Substitutions in a minibinder directed at a Streptomyces HNH nuclease domain-containing protein

The target was an HNH nuclease domain-containing protein from Streptomyces.

Target sequence: MEREAYTRKEIGERDGWECGHCLTPVPREADPRDPRAPQVDHITAVVQGGADTRDNVTISHRYCNADRWGLGRRCTPAQAGERLARAVVVYEARRGAAR

Starting binder sequence: MDEEEDEEFRELQRQIRRNFEHFVDDFLDDPDSDDSFEDQADFLEFLVSVGLPDVDPAKQRRFFRYLKAQLRPVYFAARRERRRRRR

Computed backbone of the complex, before any changes:
Amino acid sequence: MEREAYTRKEIGERDGWECGHCLTPVPREADPRDPRAPQVDHITAVVQGGADTRDNVTISHRYCNADRWGLGRRCTPAQAGERLARAVVVYEARRGAAR
Amino acid sequence: MDEEEDEEFRELQRQIRRNFEHFVDDFLDDPDSDDSFEDQADFLEFLVSVGLPDVDPAKQRRFFRYLKAQLRPVYFAARRERRRRRR
């Protein structure tokens, strides 16, 4: 069994809308460019052999998922939360400048 | 730029490239995700800008432009393969 059908809403409800990386609330809706935007994230990446199943996914912030794989050190939930907070500051500043 | 700074950029490129493939793979399997390469590249550029605040902006833009060109074929190959499987 390699694949199950699930939705972001289903996974979010299961996880209490708490990010699997930083353990803070994930909004149900957000601008897709917002670092806080909800995303379904694989615990073990499919390219590393992870299954596409409910037990291998978690709700997350888009930035926390990207930061896990990107520039940040794989890290504690508190560190993930700090990086998210910095990203939110930058995002809000860019939105304010664009208006 | 000196040898130490150049080596740091090269290591960062490898890390982002490796992790971008995982990132794209996650997005292609999220049923509610927008999987456009341009949208994902824009978010990656944001990630780089937040993660490298001390690097000269001109170097950041050159770095990202090179990285984006390297990752584009990887993204579309992965997207094609995933769409083939989903059918």

All structures and binding effects reported here were predicted by computation, not measured.

Trial 1. In the model, F46->W with L52->F appeared to leave the binder worse at binding than the reference, the best design so far and here the starting one. Binder F46, in helix 2, had rested against target P35, Y63, A87, V90, Y91 and R94, whereas loop residue L52 had no lasting contact. The variant could not be placed reliably. Tryptophan may have been too bulky, but the substitutions were not separated.

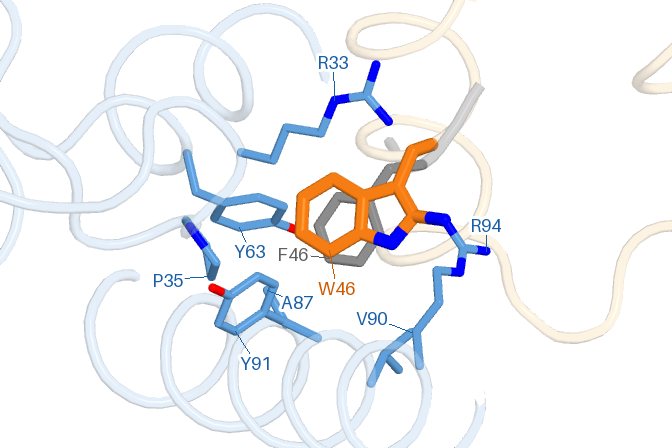
F46->W near target P35, Y63 and V90, with the old side chain gray, the new one orange and target residues blue. The close-ups each come from a single predicted structure, whose polar contacts are dashed; the discussion ignores those that don't recur across predictions.

Trial 2. The D32->E, F43->E variant was predicted to perform worse than the reference, and its position on the target was uncertain. Binder D32, in the loop after helix 1, had hydrogen-bonded to the backbone of target R8. Binder F43, in helix 2, had lain against target P35, R62, Y63 and A66, a largely nonpolar surface where a carboxylate would probably be costly to bury.

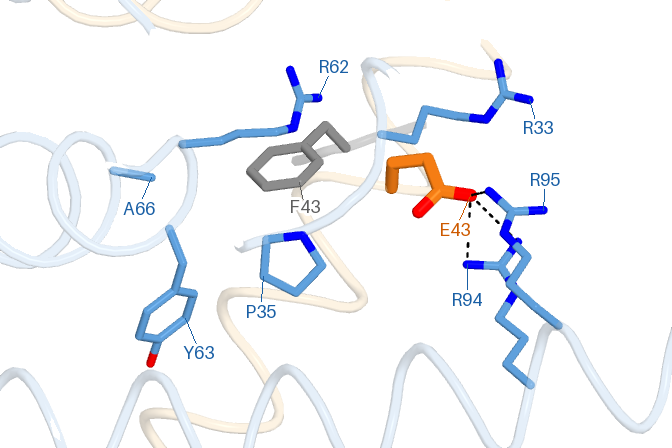
F43->E near target P35, R62, Y63 and A66.

Trial 3. With H22->N and F43->D, the binder was expected to grip the target less well, and no dependable complex emerged. Binder H22, in helix 1, had contacted target A45, V47 and W69 and hydrogen-bonded to Q48. Replacing binder F43 with an acid was common to this trial and the previous one, which suggested that its ring mattered.

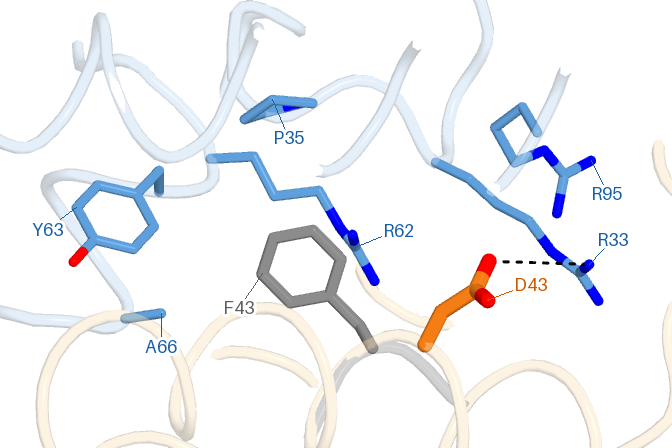
F43->D near target P35, R62, Y63 and A66.

Trial 4. Combining D25->F and D26->S in helix 1 gave a predicted gain in affinity, and this variant became the reference. Binder F25 gave up the aspartate's hydrogen bond to the backbone of target V46 but lay against target V47, a suitably nonpolar partner. Binder D26 had hydrogen-bonded to target H42 while sitting near the like-charged D41; the serine only grazed target Q39, V40 and N65. Binder D29 also no longer lay close to target D52. Reduced repulsion and the added ring could each have contributed.

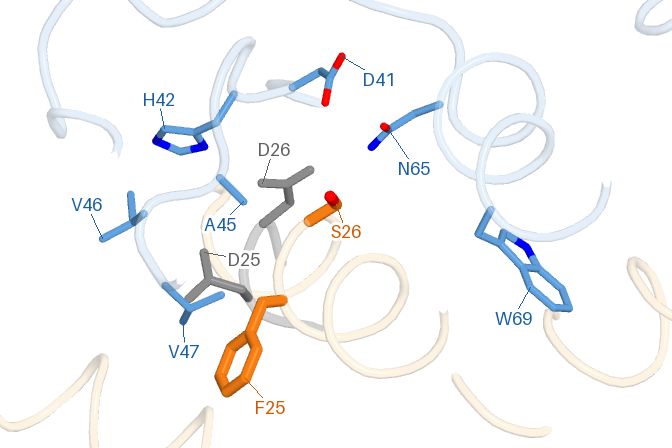
D25->F and D26->S near target D41, H42, V46 and V47.

Trial 5. For F23->H with F46->S, the computed verdict was a greatly impaired binder, with no trustworthy placement. Binder F23, in helix 1, had covered target A66, and binder F46 had met target P35, A87, V90 and Y91. Histidine is more polar than phenylalanine and serine much smaller, so either could have left nonpolar surface poorly covered.

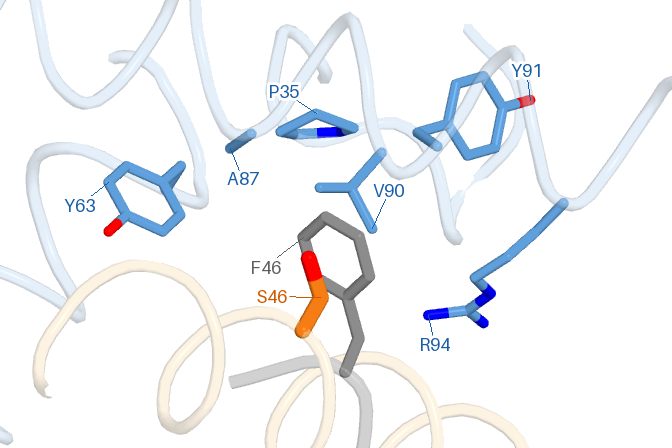
F46->S near target P35, A87, V90 and Y91.

Trial 6. H22->N alone yielded a binder predicted to be tighter, which became the reference. By this stage binder H22 only brushed target A45 and Q48, whereas the asparagine settled against target W69. The compact amide may have fitted better beside the indole ring. The result also cast further suspicion on F43->D in trial 3, although the background had changed.

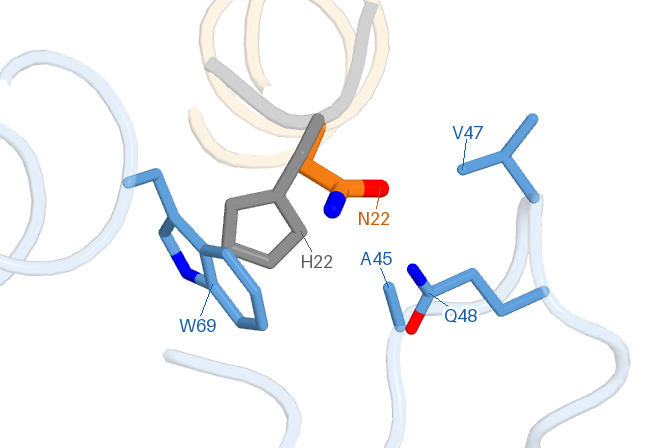
H22->N near target A45, Q48 and W69.

Trial 7. In the model, E7->R with F46->I appeared to weaken binding. Binder position 7, in helix 1, had no persistent contact in either form. Binder I46 kept target A87, V90 and Y91 and reached R94, but lost P35 and Y63, perhaps because a short, branched side chain could not span the site. Binder Q40 gained a hydrogen bond to target R62, while binder S49 lost one to target R94.

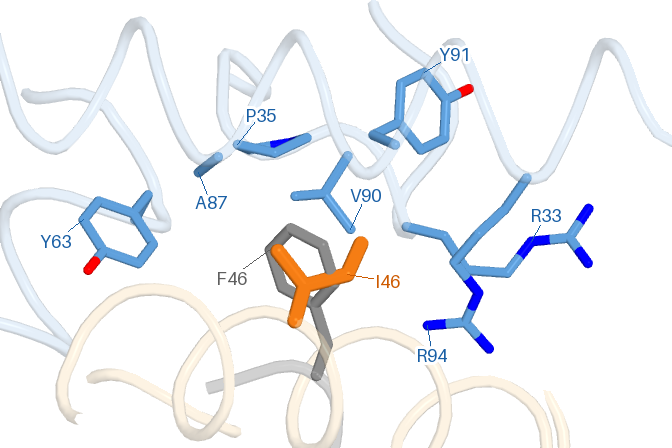
F46->I near target P35, Y63, V90 and R94.

Trial 8. The F46->M, R87->K variant was predicted to fall short of the reference. Binder M46 retained the phenylalanine's partners except target Y63, and the binder's terminal residue 87 stayed clear of the target. The hydrogen bond between binder D30 and the backbone of target V40 also disappeared. As with isoleucine, losing Y63 was a plausible cost.

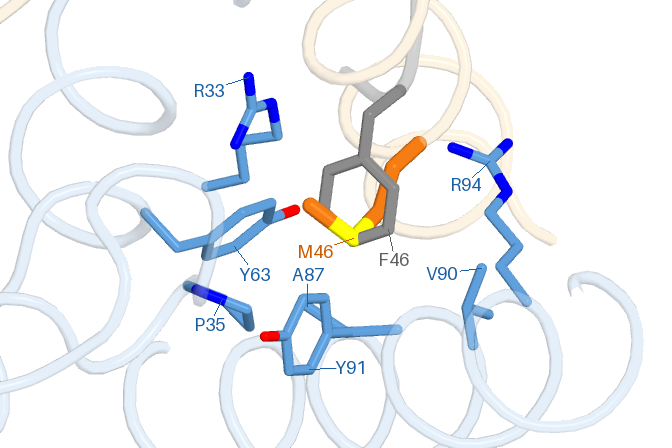
F46->M near target P35, Y63, V90 and Y91.

Trial 9. With F46->Q and G51->I, the binder was expected to grip the target far better, and both substitutions entered the reference. Binder Q46 left target A87, V90 and Y91, kept P35 and Y63, and hydrogen-bonded to the backbone of R33, which phenylalanine's side chain cannot do. Binder I51 reached target L71 from helix 2, where glycine had made no stable contact, and may also have steadied the helix. Elsewhere, binder Q15 and D30 gained hydrogen bonds to the target's L71 backbone and Q39, respectively, while binder D42 lost its salt bridge to target R33. Credit could not be assigned to either substitution alone.

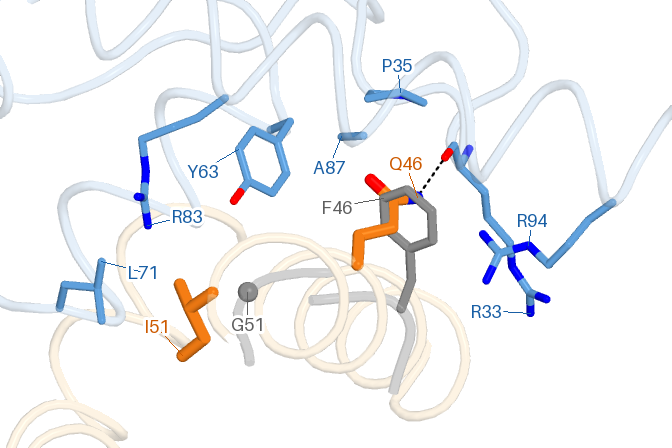
F46->Q and G51->I near target R33, P35, Y63 and L71.

Trial 10. D29->G brought a large predicted loss of affinity and left the binding arrangement in doubt. Binder D29 had leaned against target V46 from the end of helix 1. Glycine removed that side chain and probably loosened the helix where it led into the target-facing loop.

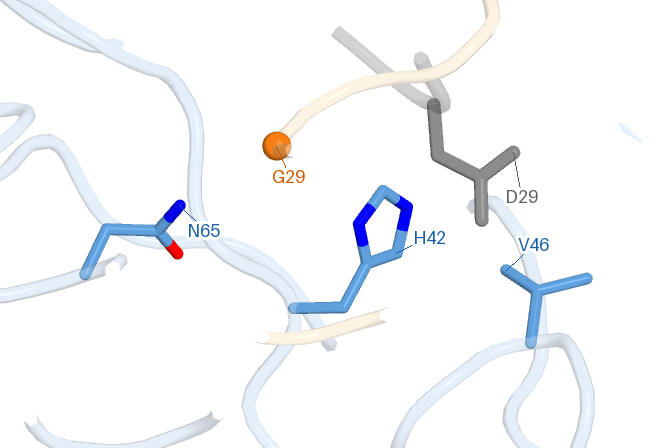
D29->G near target H42, V46 and N65, with the variant superimposed on the earlier design's pose.

Trial 11. R17->E with E81->F was judged by the computation to impair binding severely, and the variant could not be docked with confidence. Neither binder residue, in helices 1 and 3 respectively, had consistently touched the target, so the contacts did not explain the result.

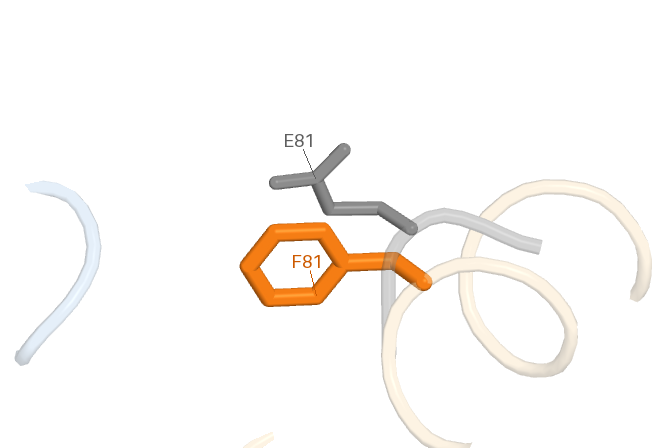
E81->F, with the variant superimposed on the earlier design's pose and no target residue close enough to be drawn.

Trial 12. E45->K yielded a binder predicted to be much looser, with no well-defined complex. Binder E45, in helix 2, had formed a salt bridge with target R94. Reversing the charge presumably turned that attraction into repulsion.

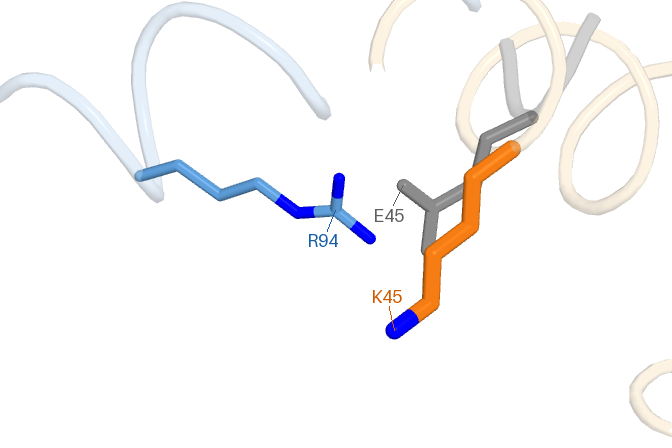
E45->K beside target R94.

Trial 13. In the model, D35->E with E38->F appeared to leave the binder far worse at binding, and its placement was unreliable. Binder loop residue D35 had formed a salt bridge with target R62, and binder E38, in helix 2, had skimmed target R33. The longer acid may have misaligned the bridge, or removing a negative charge near R33 may have been costly.

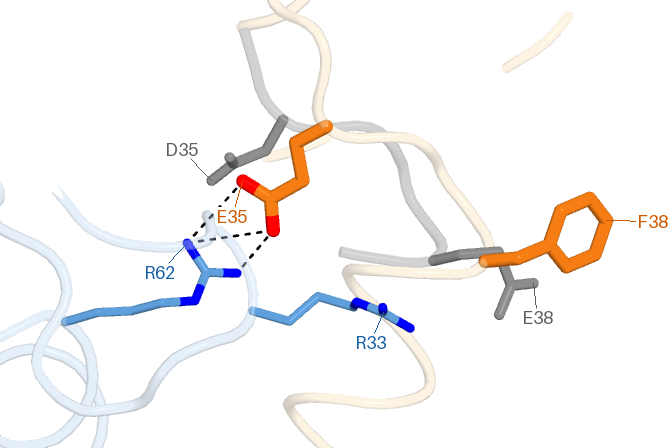
D35->E and E38->F near target R33 and R62.

Trial 14. The S33->T variant was predicted to perform far worse than the reference, although this binder loop residue kept its hydrogen bond to target R8. The losses lay elsewhere: binder Q15 and D30 gave up the hydrogen bonds gained in trial 9, and binder F23 left target G70. Binder R86 also approached the like-charged target R3. The added methyl group may have altered the loop and shifted the whole binder.

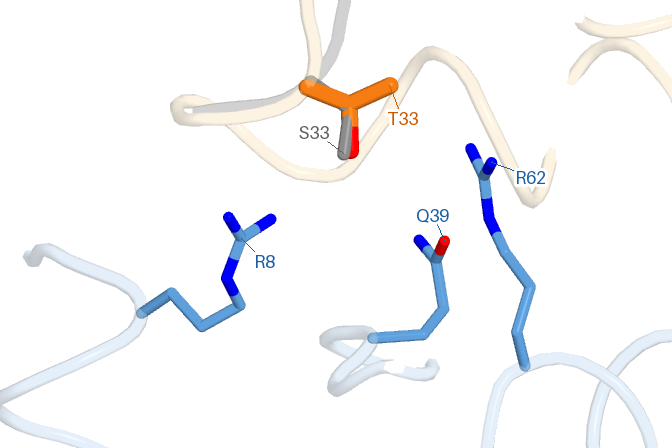
S33->T near target R8, Q39 and R62.

Trial 15. With F25->L and D39->E, the binder's computed grip was much weaker. Binder L25 still met target V47, but binder E39, in helix 2, lost the aspartate's salt bridge to target R33. Binder N22 and F23 also parted from target W69 and G70, respectively. The broken bridge was the clearer local change, though the smaller side chain at 25 could have contributed.

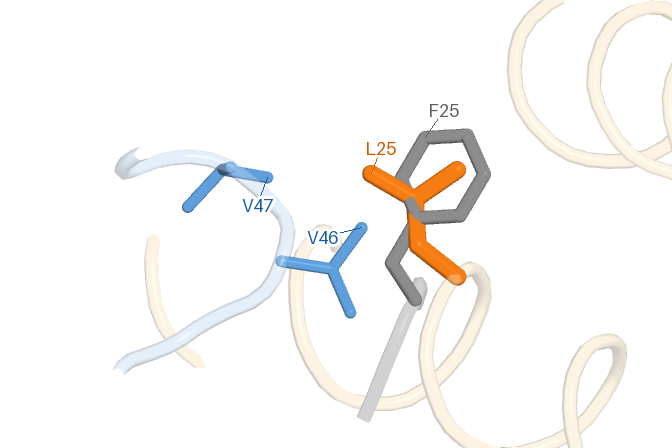
F25->L near target V46 and V47.

Trial 16. I16->N with F23->H produced a steep drop in predicted affinity and an uncertain complex. In the binder's helix 1, I16 had lightly contacted target G70 and L71, and F23 had lain over target A66 and G70. Both replacements brought polar groups to a nonpolar patch. F23->H had also featured in trial 5, which implicated it without isolating it.

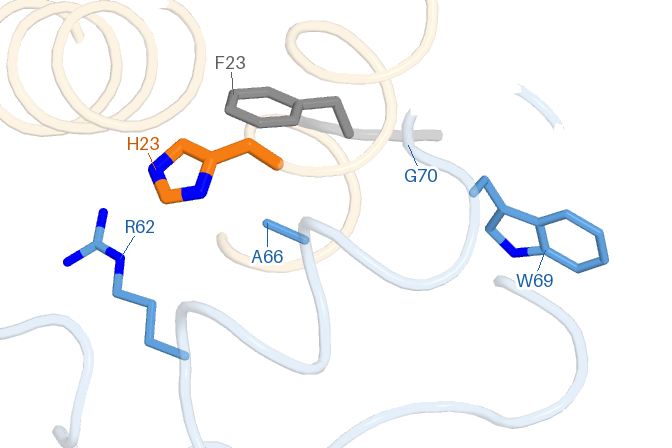
F23->H near target A66, W69 and G70.

Trial 17. For D32->E with F43->D, the modelled verdict was a heavily impaired binder that could not be positioned reliably. Binder D32 had still bonded to the backbone of target R8, and binder F43 now nestled among target P32 to P35, R62, Y63 and A66. A short, charged side chain was unlikely to fill that space, consistent with trials 2 and 3.

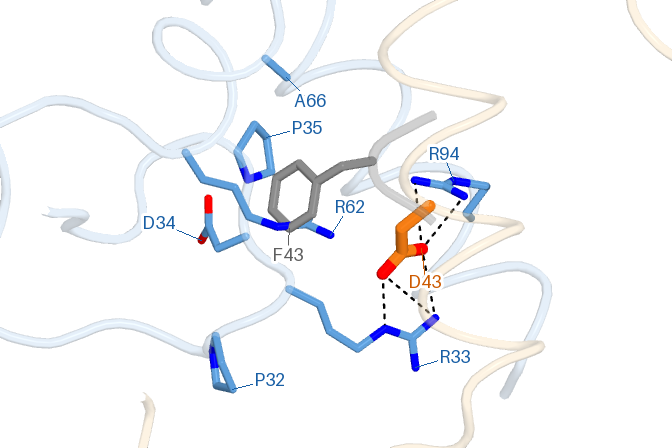
F43->D near target P32, P35, R62 and A66.

Trial 18. Q46->L with L47->V yielded a far looser binder in the prediction. Binder L46 lost the hydrogen bond to the backbone of target R33 and the contact with Y63, lying instead against P35, V90 and Y91. Binder V47 kept target Y63 but no longer reached D67, G70 or L71. Both the missing amide and the shorter neighbour were plausible causes.

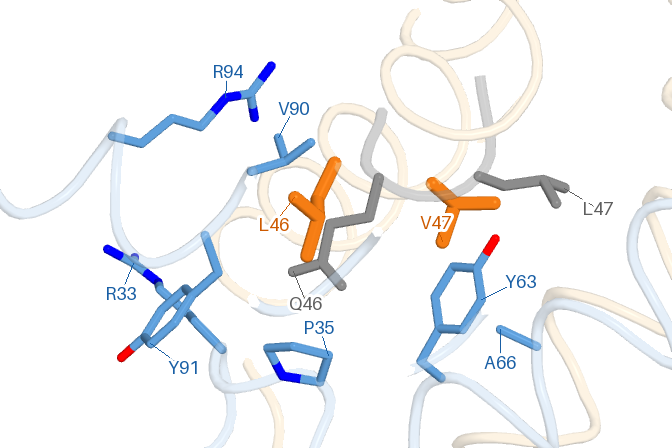
Q46->L and L47->V near target R33, P35, Y63 and V90.

Trial 19. In the model, D32->E with Q40->V appeared to improve binding, and both substitutions were kept. Binder E32 preserved the hydrogen bond to the backbone of target R8, and its longer side chain also met target T7. Binder position 40, in helix 2, had no sustained contact before or after, though an indirect effect remained possible. This outcome pointed to the F43 substitutions as the likelier liability in trials 2 and 17.

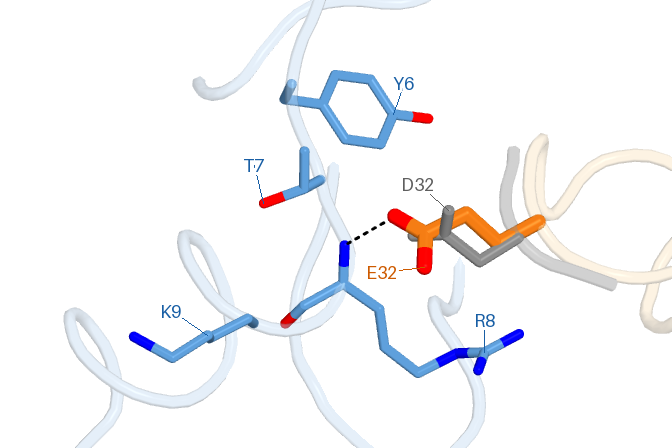
D32->E near target Y6, T7 and R8.

The best design overall came from trial 19 and carried H22->N, D25->F, D26->S, D32->E, Q40->V, F46->Q and G51->I. It was predicted to bind far better than the starting design, with a confidently modelled interface.

Final binder sequence: MDEEEDEEFRELQRQIRRNFENFVFSFLDDPESDDSFEDVADFLEQLVSVILPDVDPAKQRRFFRYLKAQLRPVYFAARRERRRRRR

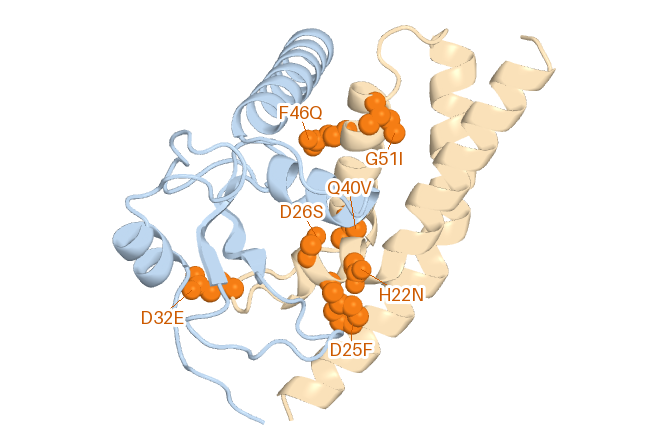
The final complex, with the target pale blue, the binder pale orange and side chains that differ from the start as orange spheres.

The predictions favored a nonpolar core of binder F23, F43 and L47 over target P35, Y63, A66, G70 and L71. Beside it, they favored glutamine at binder 46, which kept target Y63 while bonding to the R33 backbone. Glutamine arrived with isoleucine at 51, whose contact with target L71 was not evident in the final model. Along binder helix 1, the preferred side chains were a small amide at 22 against target W69, an aromatic ring at 25 against target V47, and a small neutral residue at 26, where an acid had sat near target D41.

Around this core, the target's arginines called for well-placed acids: binder D30 for R8, D35 for R62, D39 for R33 and E45 for R94, with binder E32 and S33 also bonding to R8. The predictions argued most directly against glycine at binder 29, threonine at 33 and lysine at 45, each tested alone. Paired substitutions further argued against acids at 43, histidine at 23, a shorter side chain at 47 and longer acids at 35 or 39.